Mutations in a minibinder designed against an archaeal SDR family oxidoreductase

The target was an SDR family oxidoreductase from Archaea.

Target sequence: MIRLVESLAEEVKSKGINVNCILPSIIDTEPNRRAMPNADFSKWVKPSEIARIILFLATEDSRPINGAAIPVFGLA

Starting binder sequence: DRARRAAEETQREIADALRRLLAEHPEVSLREPKAVVRPAGPPGPGGPYVPEIVALSLPPRASPEARRTLERVVRRLAQ

A model of the two together, with the target as the first chain:
């Protein structure tokens, strides 16, 4: 994943497209709740938290961030 | 197969959250955001499902060529 993202970011840079990846821990999603119904869901990263990071990566302030791998582990 | 379905469900949940955030903050996203969620490598049976997430963005007023390039990249990542 990380090398793929670096390669893609370089490939499409001339088009002004930024490419980054997010490396989460466990995300609080329906499939994971089904797989681990007795876990403490409050320790997992929420989809809304992931979405906020995606939105930040689409701002002009973050434009120089390109080809990055960004850990998003939360409390897990 | 379970990993693929889990990635699709995760992508929907993240896309829904992103859509809600964009509606709340229309002034923030001048570059068009896109997320592609891929199945993780081989998980054990029954999870946890830890998918790979690629965040992409288009420049403001992206050309048709840039949009076609994004779509091509998105298709490659989805496979």
């Amino acid at each position: 994943m990380i090398r793929l993202v670096e390669s893609l970011a370089e490939e499409v840079k001339s088009k002004g497209i930024n490419v980054n990846c997010i490396l989460p821990s466990i995300i609080d999603t329906e499939p994971n709740r089904r797989a681990m119904p007795n876990a403490d869901f409050s320790k997992w990263v929420k989809p809304s938290e992931i979405a906020r990071i995606i939105l930040f990566l689409a701002t002009e302030d973050s434009r120089p961030i390109n080809g990055a791998a960004i850990p998003v582990f939360g409390l897990a | 197969d379970r990993a693929r379905r889990a990635a699709e469900e995760t992508q929907r949940e993240i896309a829904d959250a992103l859509r809600r955030l964009l509606a709340e903050h229309p002034e923030v996203s001048l570059r068009e955001p896109k997320a592609v969620v891929r199945p993780a490598g081989p998980p054990g049976p029954g999870g946890p499902y830890v998918p790979e997430i690629v965040a992409l963005s288009l420049p403001p007023r992206a050309s048709p060529e840039a949009r076609r390039t994004l779509e091509r990249v998105v298709r490659r990542l989805a496979q």

All structures described here, and all gains, losses and neutral effects, were computational estimates rather than measurements.

Trial 1 introduced I14M and S29T into the binder. Ile14, in its first helix, had rested against target Pro47 and Ile50, while Ser29, in the second, had no lasting contact. The pair was predicted to hurt binding, so the starting design remained the incumbent. Met14 reached the same partners and Thr29 none, so the cause was unclear; branched isoleucine may have fitted better than flexible methionine.

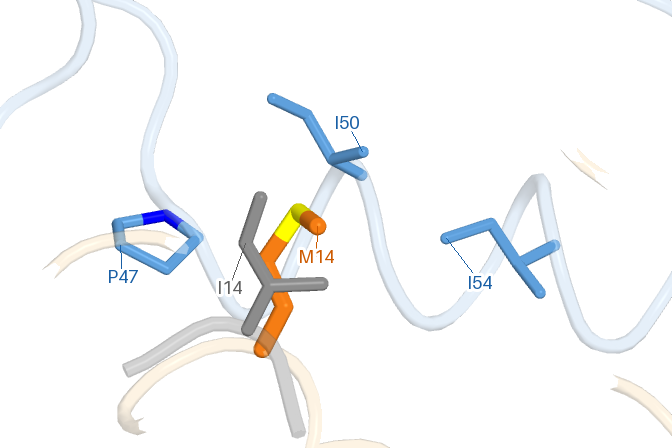
I14M near target Pro47, Ile50 and Ile54, with the old side chain gray, the new one orange and target residues blue. In every panel, a dashed line is a polar contact in that particular model; some don't hold up in repeat predictions, and the text doesn't count them.

Trial 2 combined A17S, I53R, L70E and R76H. Ile53, in the binder's second strand, had contacted target Ile22 and Ile50 and shared a backbone hydrogen bond with the former. Binder Ala17, Leu70 and Arg76 had met target Ser48, Ile17 and Glu11, respectively. Against the incumbent, the variant was predicted to bind far more weakly and was discarded. Arg53 lost the backbone bond and turned toward target Met1 and Leu23, Glu70 only grazed its partner, and His76 lacked arginine's salt bridge. Placing charges against hydrophobic surfaces was probably costly.

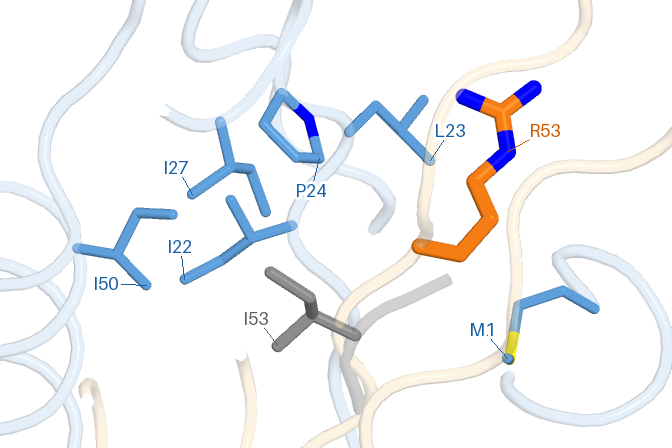
I53R among target Met1, Ile22, Leu23 and Ile50.

Trial 3 paired R38N with G46K. Arg38, in the binder's first strand, had lain against target Met1, and loop residue Gly46 had brushed target Ala35. With both in place, modelled binding was looser, and neither was kept. Asn38 scarcely reached target Met1 and Lys46 found no stable partner. The loss of arginine's reach or of glycine's backbone freedom may have been responsible.

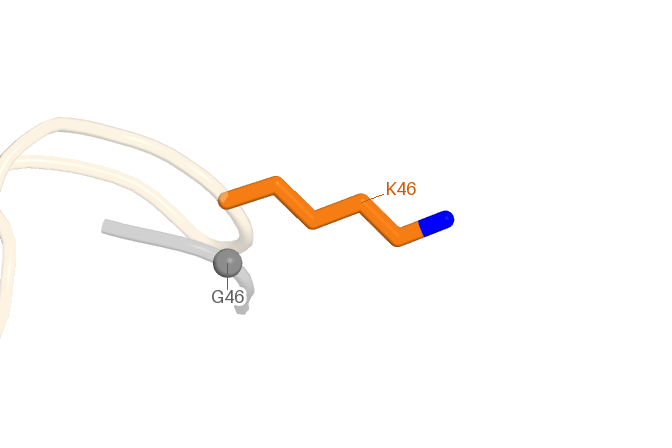
G46K, with no target residue near enough to be drawn.

Trial 4 placed I53E and L56K in the second strand, where Ile53 had contacted target Ile22 and Ile50, and binder Leu56 had contacted target Val19. The mutations were predicted to hurt binding severely and were dropped. No reliable bound arrangement emerged, so new contacts could not be assigned. Pairing this strand with the target would probably have required stripping water from both charges.

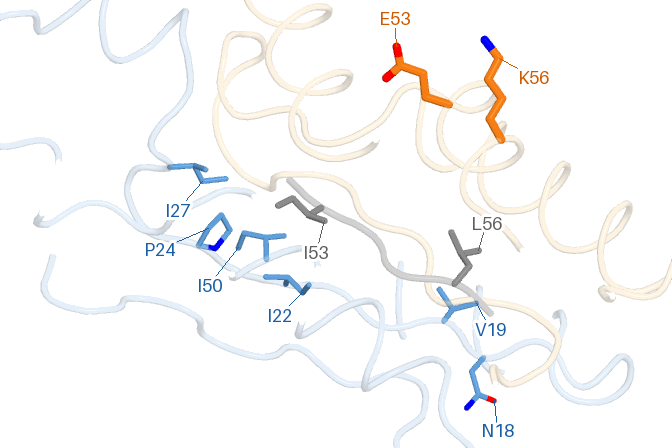
I53E and L56K, laid onto the earlier design's pose, near target Val19, Ile22 and Ile50.

Trial 5 changed two loop positions, with P33I and V50R. Binder Pro33 had touched target Ala58, and binder Val50 had touched target Pro24. Compared with the incumbent, the variant was predicted to bind more tightly and replaced it. Ile33 kept its contact and added target Leu55, while binder Arg50 lay against target Ser25. Broader hydrophobic packing may have helped, but the first helix's contacts also shifted, and neither mutation was tested alone.

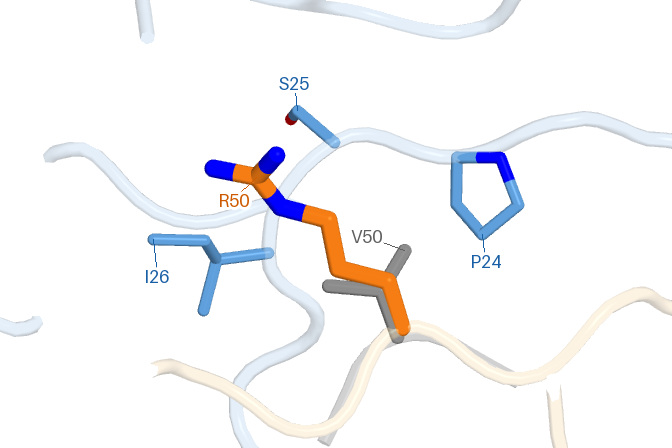
V50R beside target Pro24, Ser25 and Ile26.

Trial 6 made L70K and R72H in the binder's third helix. Leu70 had contacted target Ile17, and binder Arg72 had formed a salt bridge with target Glu11. Once mutated, the binder was expected to hold the target far more loosely, and the incumbent stood. Lys70 hardly met its partner and His72 had no persistent contact. Position 70 appeared to tolerate neither charge, although each substitution had coincided with a salt bridge lost nearby.

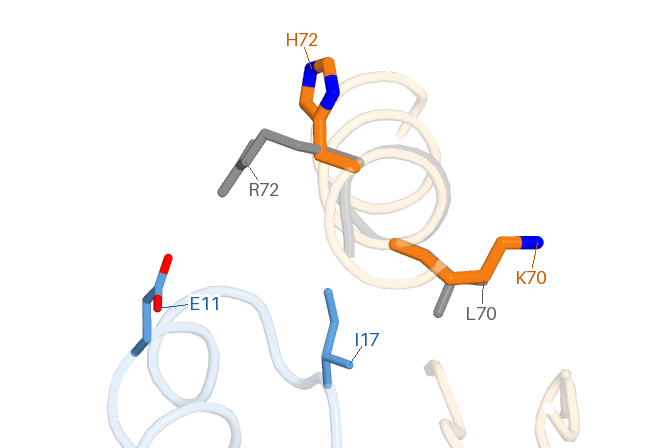
L70K and R72H with target Glu11 and Ile17.

Trial 7 combined L21E, I53Y, A55V and L58F. Leu21 had covered target Ala51, Arg52 and Leu55. Binder Ile53 and Ala55 had paired with the backbone of target Ile22 and Asn20, and binder Leu58 had touched target Ile17. The set was computed to hurt binding greatly and was rejected. Both backbone bonds survived, Val55 gained hydrophobic contacts, and Glu21 formed a salt bridge with target Arg52. However, Glu21 lost its other partners, and Tyr53 packed against target Pro24 instead of Ile22 and Ile50, suggesting that the enlarged strand residues fitted poorly.

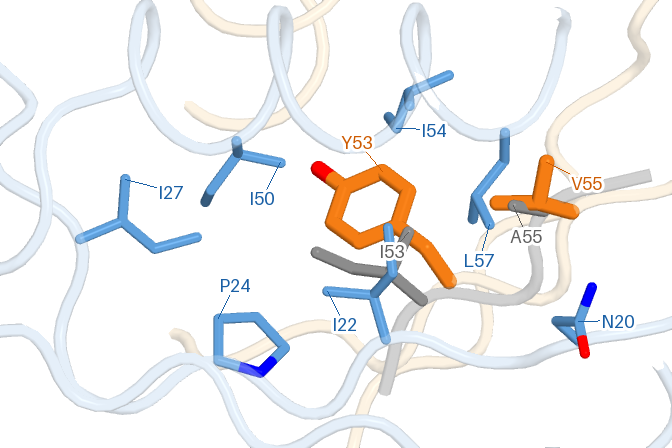
I53Y and A55V among target Asn20, Ile22, Pro24, Ile54 and Leu57.

Trial 8 introduced E9L, E13L and I53F. In the first helix, Glu9 had formed a salt bridge with target Arg34, and Glu13 a hydrogen bond to the backbone of target Glu30; binder Ile53 still faced target Ile22 and Ile50. Relative to the incumbent, predicted binding was much weaker, and the variant was set aside. The leucines could make neither polar interaction, and Phe53 moved onto target Pro24 and Ile27. As with tyrosine, the ring may have been the wrong shape for isoleucine's site.

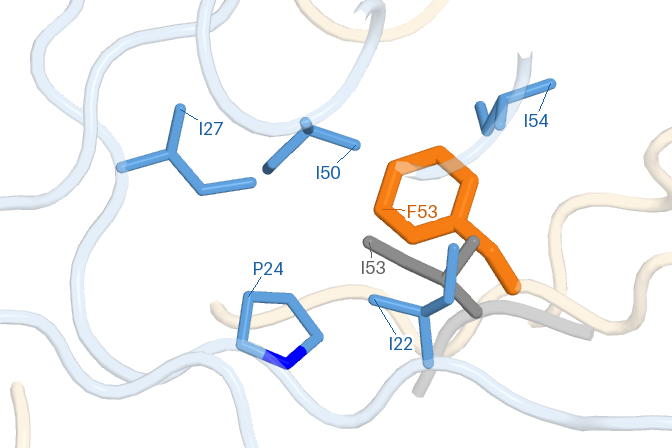
I53F among target Ile22, Pro24, Ile27 and Ile50.

Trial 9 tested E13R, A17Q and I53M. Binder Glu13 had engaged target Thr29 and Glu30, binder Ala17 had met target Pro47, and binder Ile53 had the same partners as before. With these mutations, the modelled complex was far looser, and none was retained. Met53 preserved isoleucine's contacts, so these did not explain the result. Arg13 and Gln17 shifted to target Pro47 and Ser48, and the first helix lost contacts with target Thr29, Pro31 and Arg34, which possibly contributed.

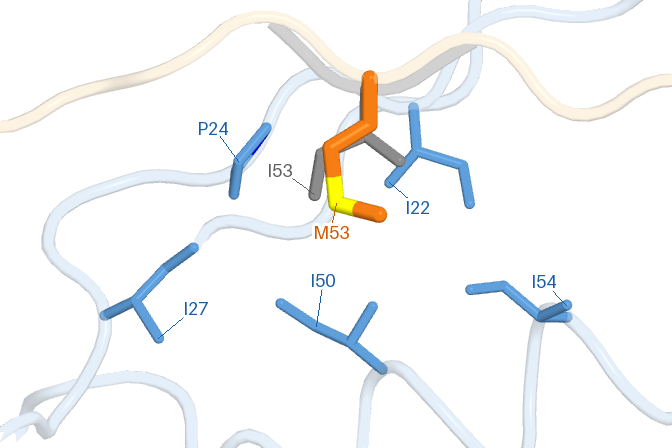
I53M near target Ile22, Pro24 and Ile50.

Trial 10 comprised V54K, E65A and A66L. Val54, in the second strand, had rested on target Met1, while binder Glu65 and Ala66 had only skimmed target Lys15, the latter also target Ile17. The combination was predicted to be very harmful to binding and was abandoned. The binder could not be placed with confidence, leaving no contacts to interpret. A long, charged residue at position 54 might have obstructed strand pairing.

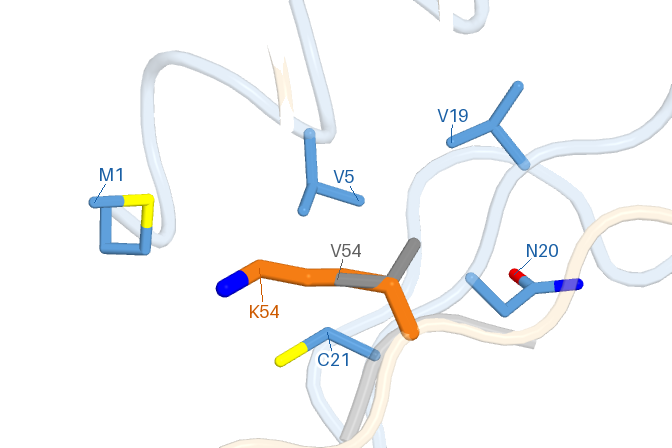
V54K with target Met1, Val5, Val19 and Cys21.

Trial 11 made R50I, P51F and V54G in and just before the second strand. Binder Arg50 and Val54 had contacted target Ser25 and Met1, respectively, and binder Pro51 had grazed target Pro24. Set against the incumbent, the variant was predicted to bind more tightly and took its place. Ile50 and Phe51 settled on target Ile26 and Ile27, binder Glu52 gained target Leu23, and binder Gly54 made only marginal contacts. Covering the target's hydrophobic loop was a plausible benefit, though the mutations' contributions could not be separated.

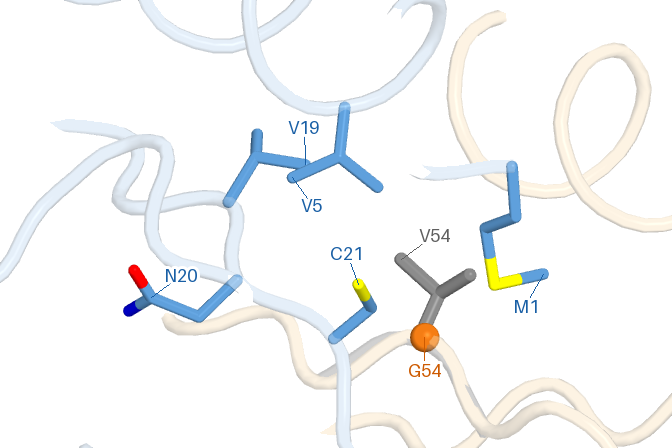
V54G with target Met1, Asn20 and Cys21.

Trial 12 combined K34S, Y49R and L77A. Binder Lys34 had no regular partner, Tyr49 had lain against target Pro31 and Asn32, and binder Leu77 against target Leu4 and Leu8. After these changes, binding was expected to be much looser, so the incumbent was kept. Arg49 retained a backbone hydrogen bond to target Asn32 but lost the ring's packing, and Ala77 fell almost out of reach of the target helix. Losing nonpolar contact at both sites was the likely cause.

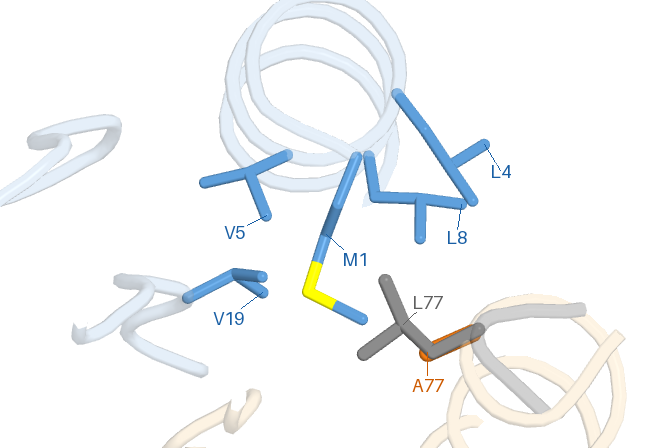
L77A facing target Met1, Leu4 and Leu8.

Trial 13 paired G46L with S57L. Gly46 had lightly touched target Ala35 and Met36, while binder Ser57 had paired with the backbone of target Asn18 and contacted target Ala58. The prediction was that binding suffered greatly, and both were dropped. Leu46 remained peripheral, and binder Leu57 kept the backbone bond while adding packing against target Asn18 and Leu57. Binder Thr10 lost its hydrogen bond to target Thr29, but the contacts did not readily account for so large a decline.

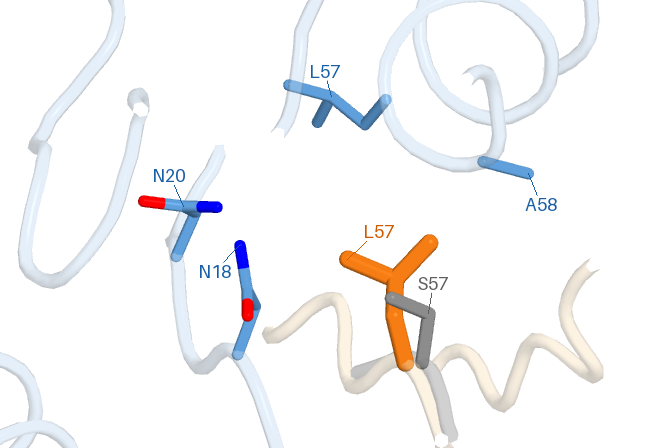
S57L beside target Asn18, Asn20, Leu57 and Ala58.

Trial 14 introduced L30A, G44E, G47Q and the reversion I33P. Binder Leu30 and Gly44 had no sustained contacts, Gly47 had brushed target Ala35 and Met36, and binder Ile33 by then touched only target Ala58. Versus the incumbent, the variant had tighter computed binding, and all four mutations were carried forward. Pro33 kept that contact, the other three made little or none, and binder Ala17 regained target Ser48. The gain had no clear structural explanation, but isoleucine at position 33 appeared dispensable.

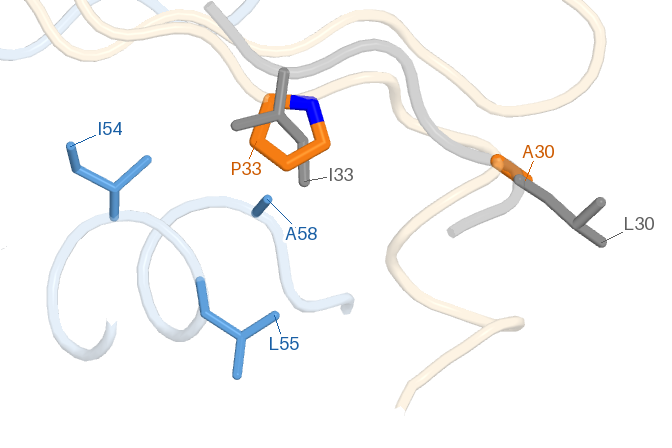
I33P and L30A with target Ile54, Leu55 and Ala58.

Trial 15 tested E13K and L77F. Glu13 had engaged target Thr29 and Glu30, and binder Leu77 had covered target Leu4 and Leu8. With the pair installed, the binder was predicted to bind about as before, and the incumbent stayed. Lys13 moved to target Pro47, and binder Phe77 to target Met1 and Cys21. Unless opposing effects cancelled, the Glu13 hydrogen bond was not essential, and position 77 accepted another large hydrophobic residue.

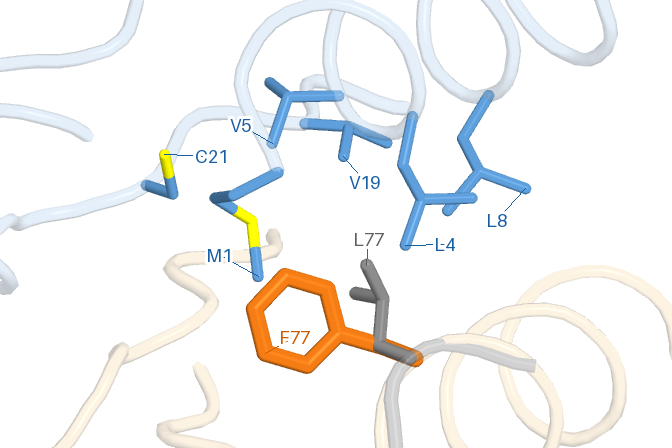
L77F among target Met1, Leu4, Leu8 and Cys21.

Trial 16 made L21K and V28L. Leu21 had lain on target Ala51 and Arg52, and binder Val28 on target Leu55 and Ala58. The mutations seemed roughly neutral for predicted binding and were not adopted. Lys21 kept both partners and added target Leu55, while binder Leu28 met target Leu55 and Thr59. Lysine's long aliphatic stem may have stood in for leucine, despite bringing a like charge near target Arg52.

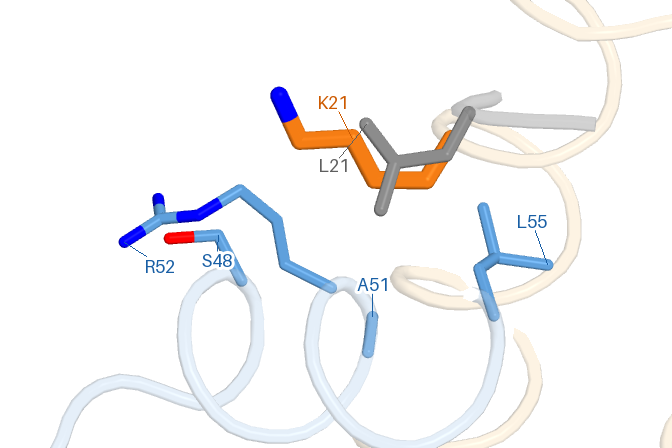
L21K near target Ala51, Arg52 and Leu55.

Trial 17 paired R38K with T69Y. Arg38 had contacted target Met1, and Thr69, in the binder's third helix, had sat against target Val12 and Ile17. Beside the incumbent, the variant was modelled as the weaker binder and was rejected. Lys38 kept its contact, whereas Tyr69 exchanged target Ile17 for target Lys15. The ring may have been too bulky there, although both variants lacking Arg38 had fared worse.

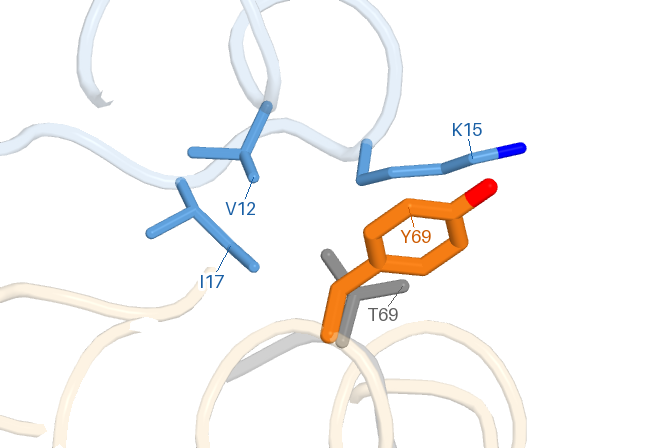
T69Y beside target Val12, Lys15 and Ile17.

Trial 18 combined I14V, F51Y, L58I and A66P. Ile14 had contacted target Pro47 and Ile50, binder Phe51 and Leu58 had met target Ile27 and Ile17, respectively, and binder Ala66 had skimmed target Lys15 and Ile17. Once these were made, predicted binding was looser, and the incumbent was retained. Tyr51, Ile58 and Pro66 kept similar contacts, but the shorter Val14 nearly lost its partners. Poorer packing there, or strain from proline in the third helix, could have explained the decline.

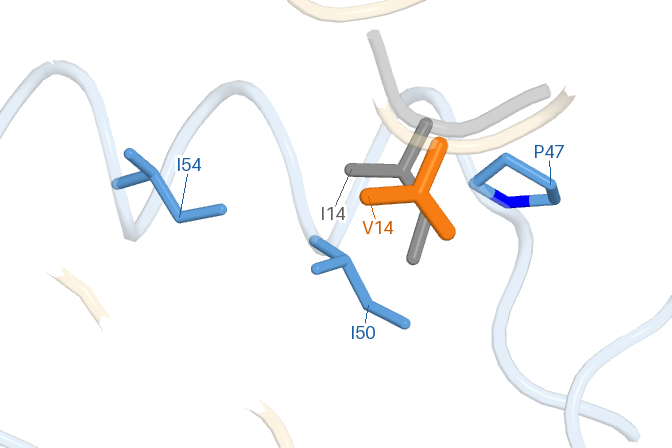
I14V facing target Pro47, Ile50 and Ile54.

The best design overall came from trial 14 and was predicted to bind far better than the start. It carried L30A, G44E, G47Q, V50I, P51F and V54G, with position 33 restored to proline.

Final binder sequence: DRARRAAEETQREIADALRRLLAEHPEVSAREPKAVVRPAGPPEPGQPYIFEIGALSLPPRASPEARRTLERVVRRLAQ

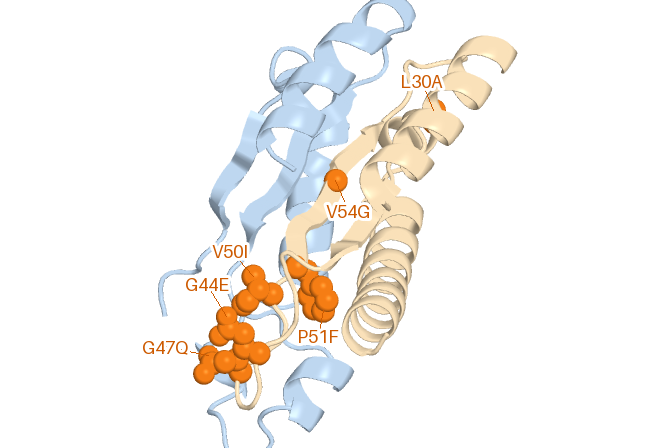
The final complex, with the target pale blue, the binder pale orange and side chains differing from the start as orange spheres.

The predictions favored a binder strand paired through positions 53, 55 and 57 with the backbone of target Ile22, Asn20 and Asn18, flanked by hydrophobic packing. Isoleucine was preferred at binder position 53, as was the combination of Ile50, Phe51 and Gly54, whose first two members covered target Ile26 and Ile27. On one side, binder Ile14, Leu18 and a long aliphatic chain at position 21 met the target helix spanning Pro47 to Leu55. On the other, binder Thr69, Leu70 and a large hydrophobic residue at position 77 met the target's N-terminal region. Binder Tyr49, against target Pro31 and Asn32, and binder Arg38, against target Met1, also appeared worth keeping.

The predictions disfavored charged residues at binder positions 53, 54, 56 and 70, aromatic residues or methionine at 53, bulk at 46, 57 and 69, and shortened side chains at 14 and 77. Because every trial changed several residues, each of these preferences remained an inference.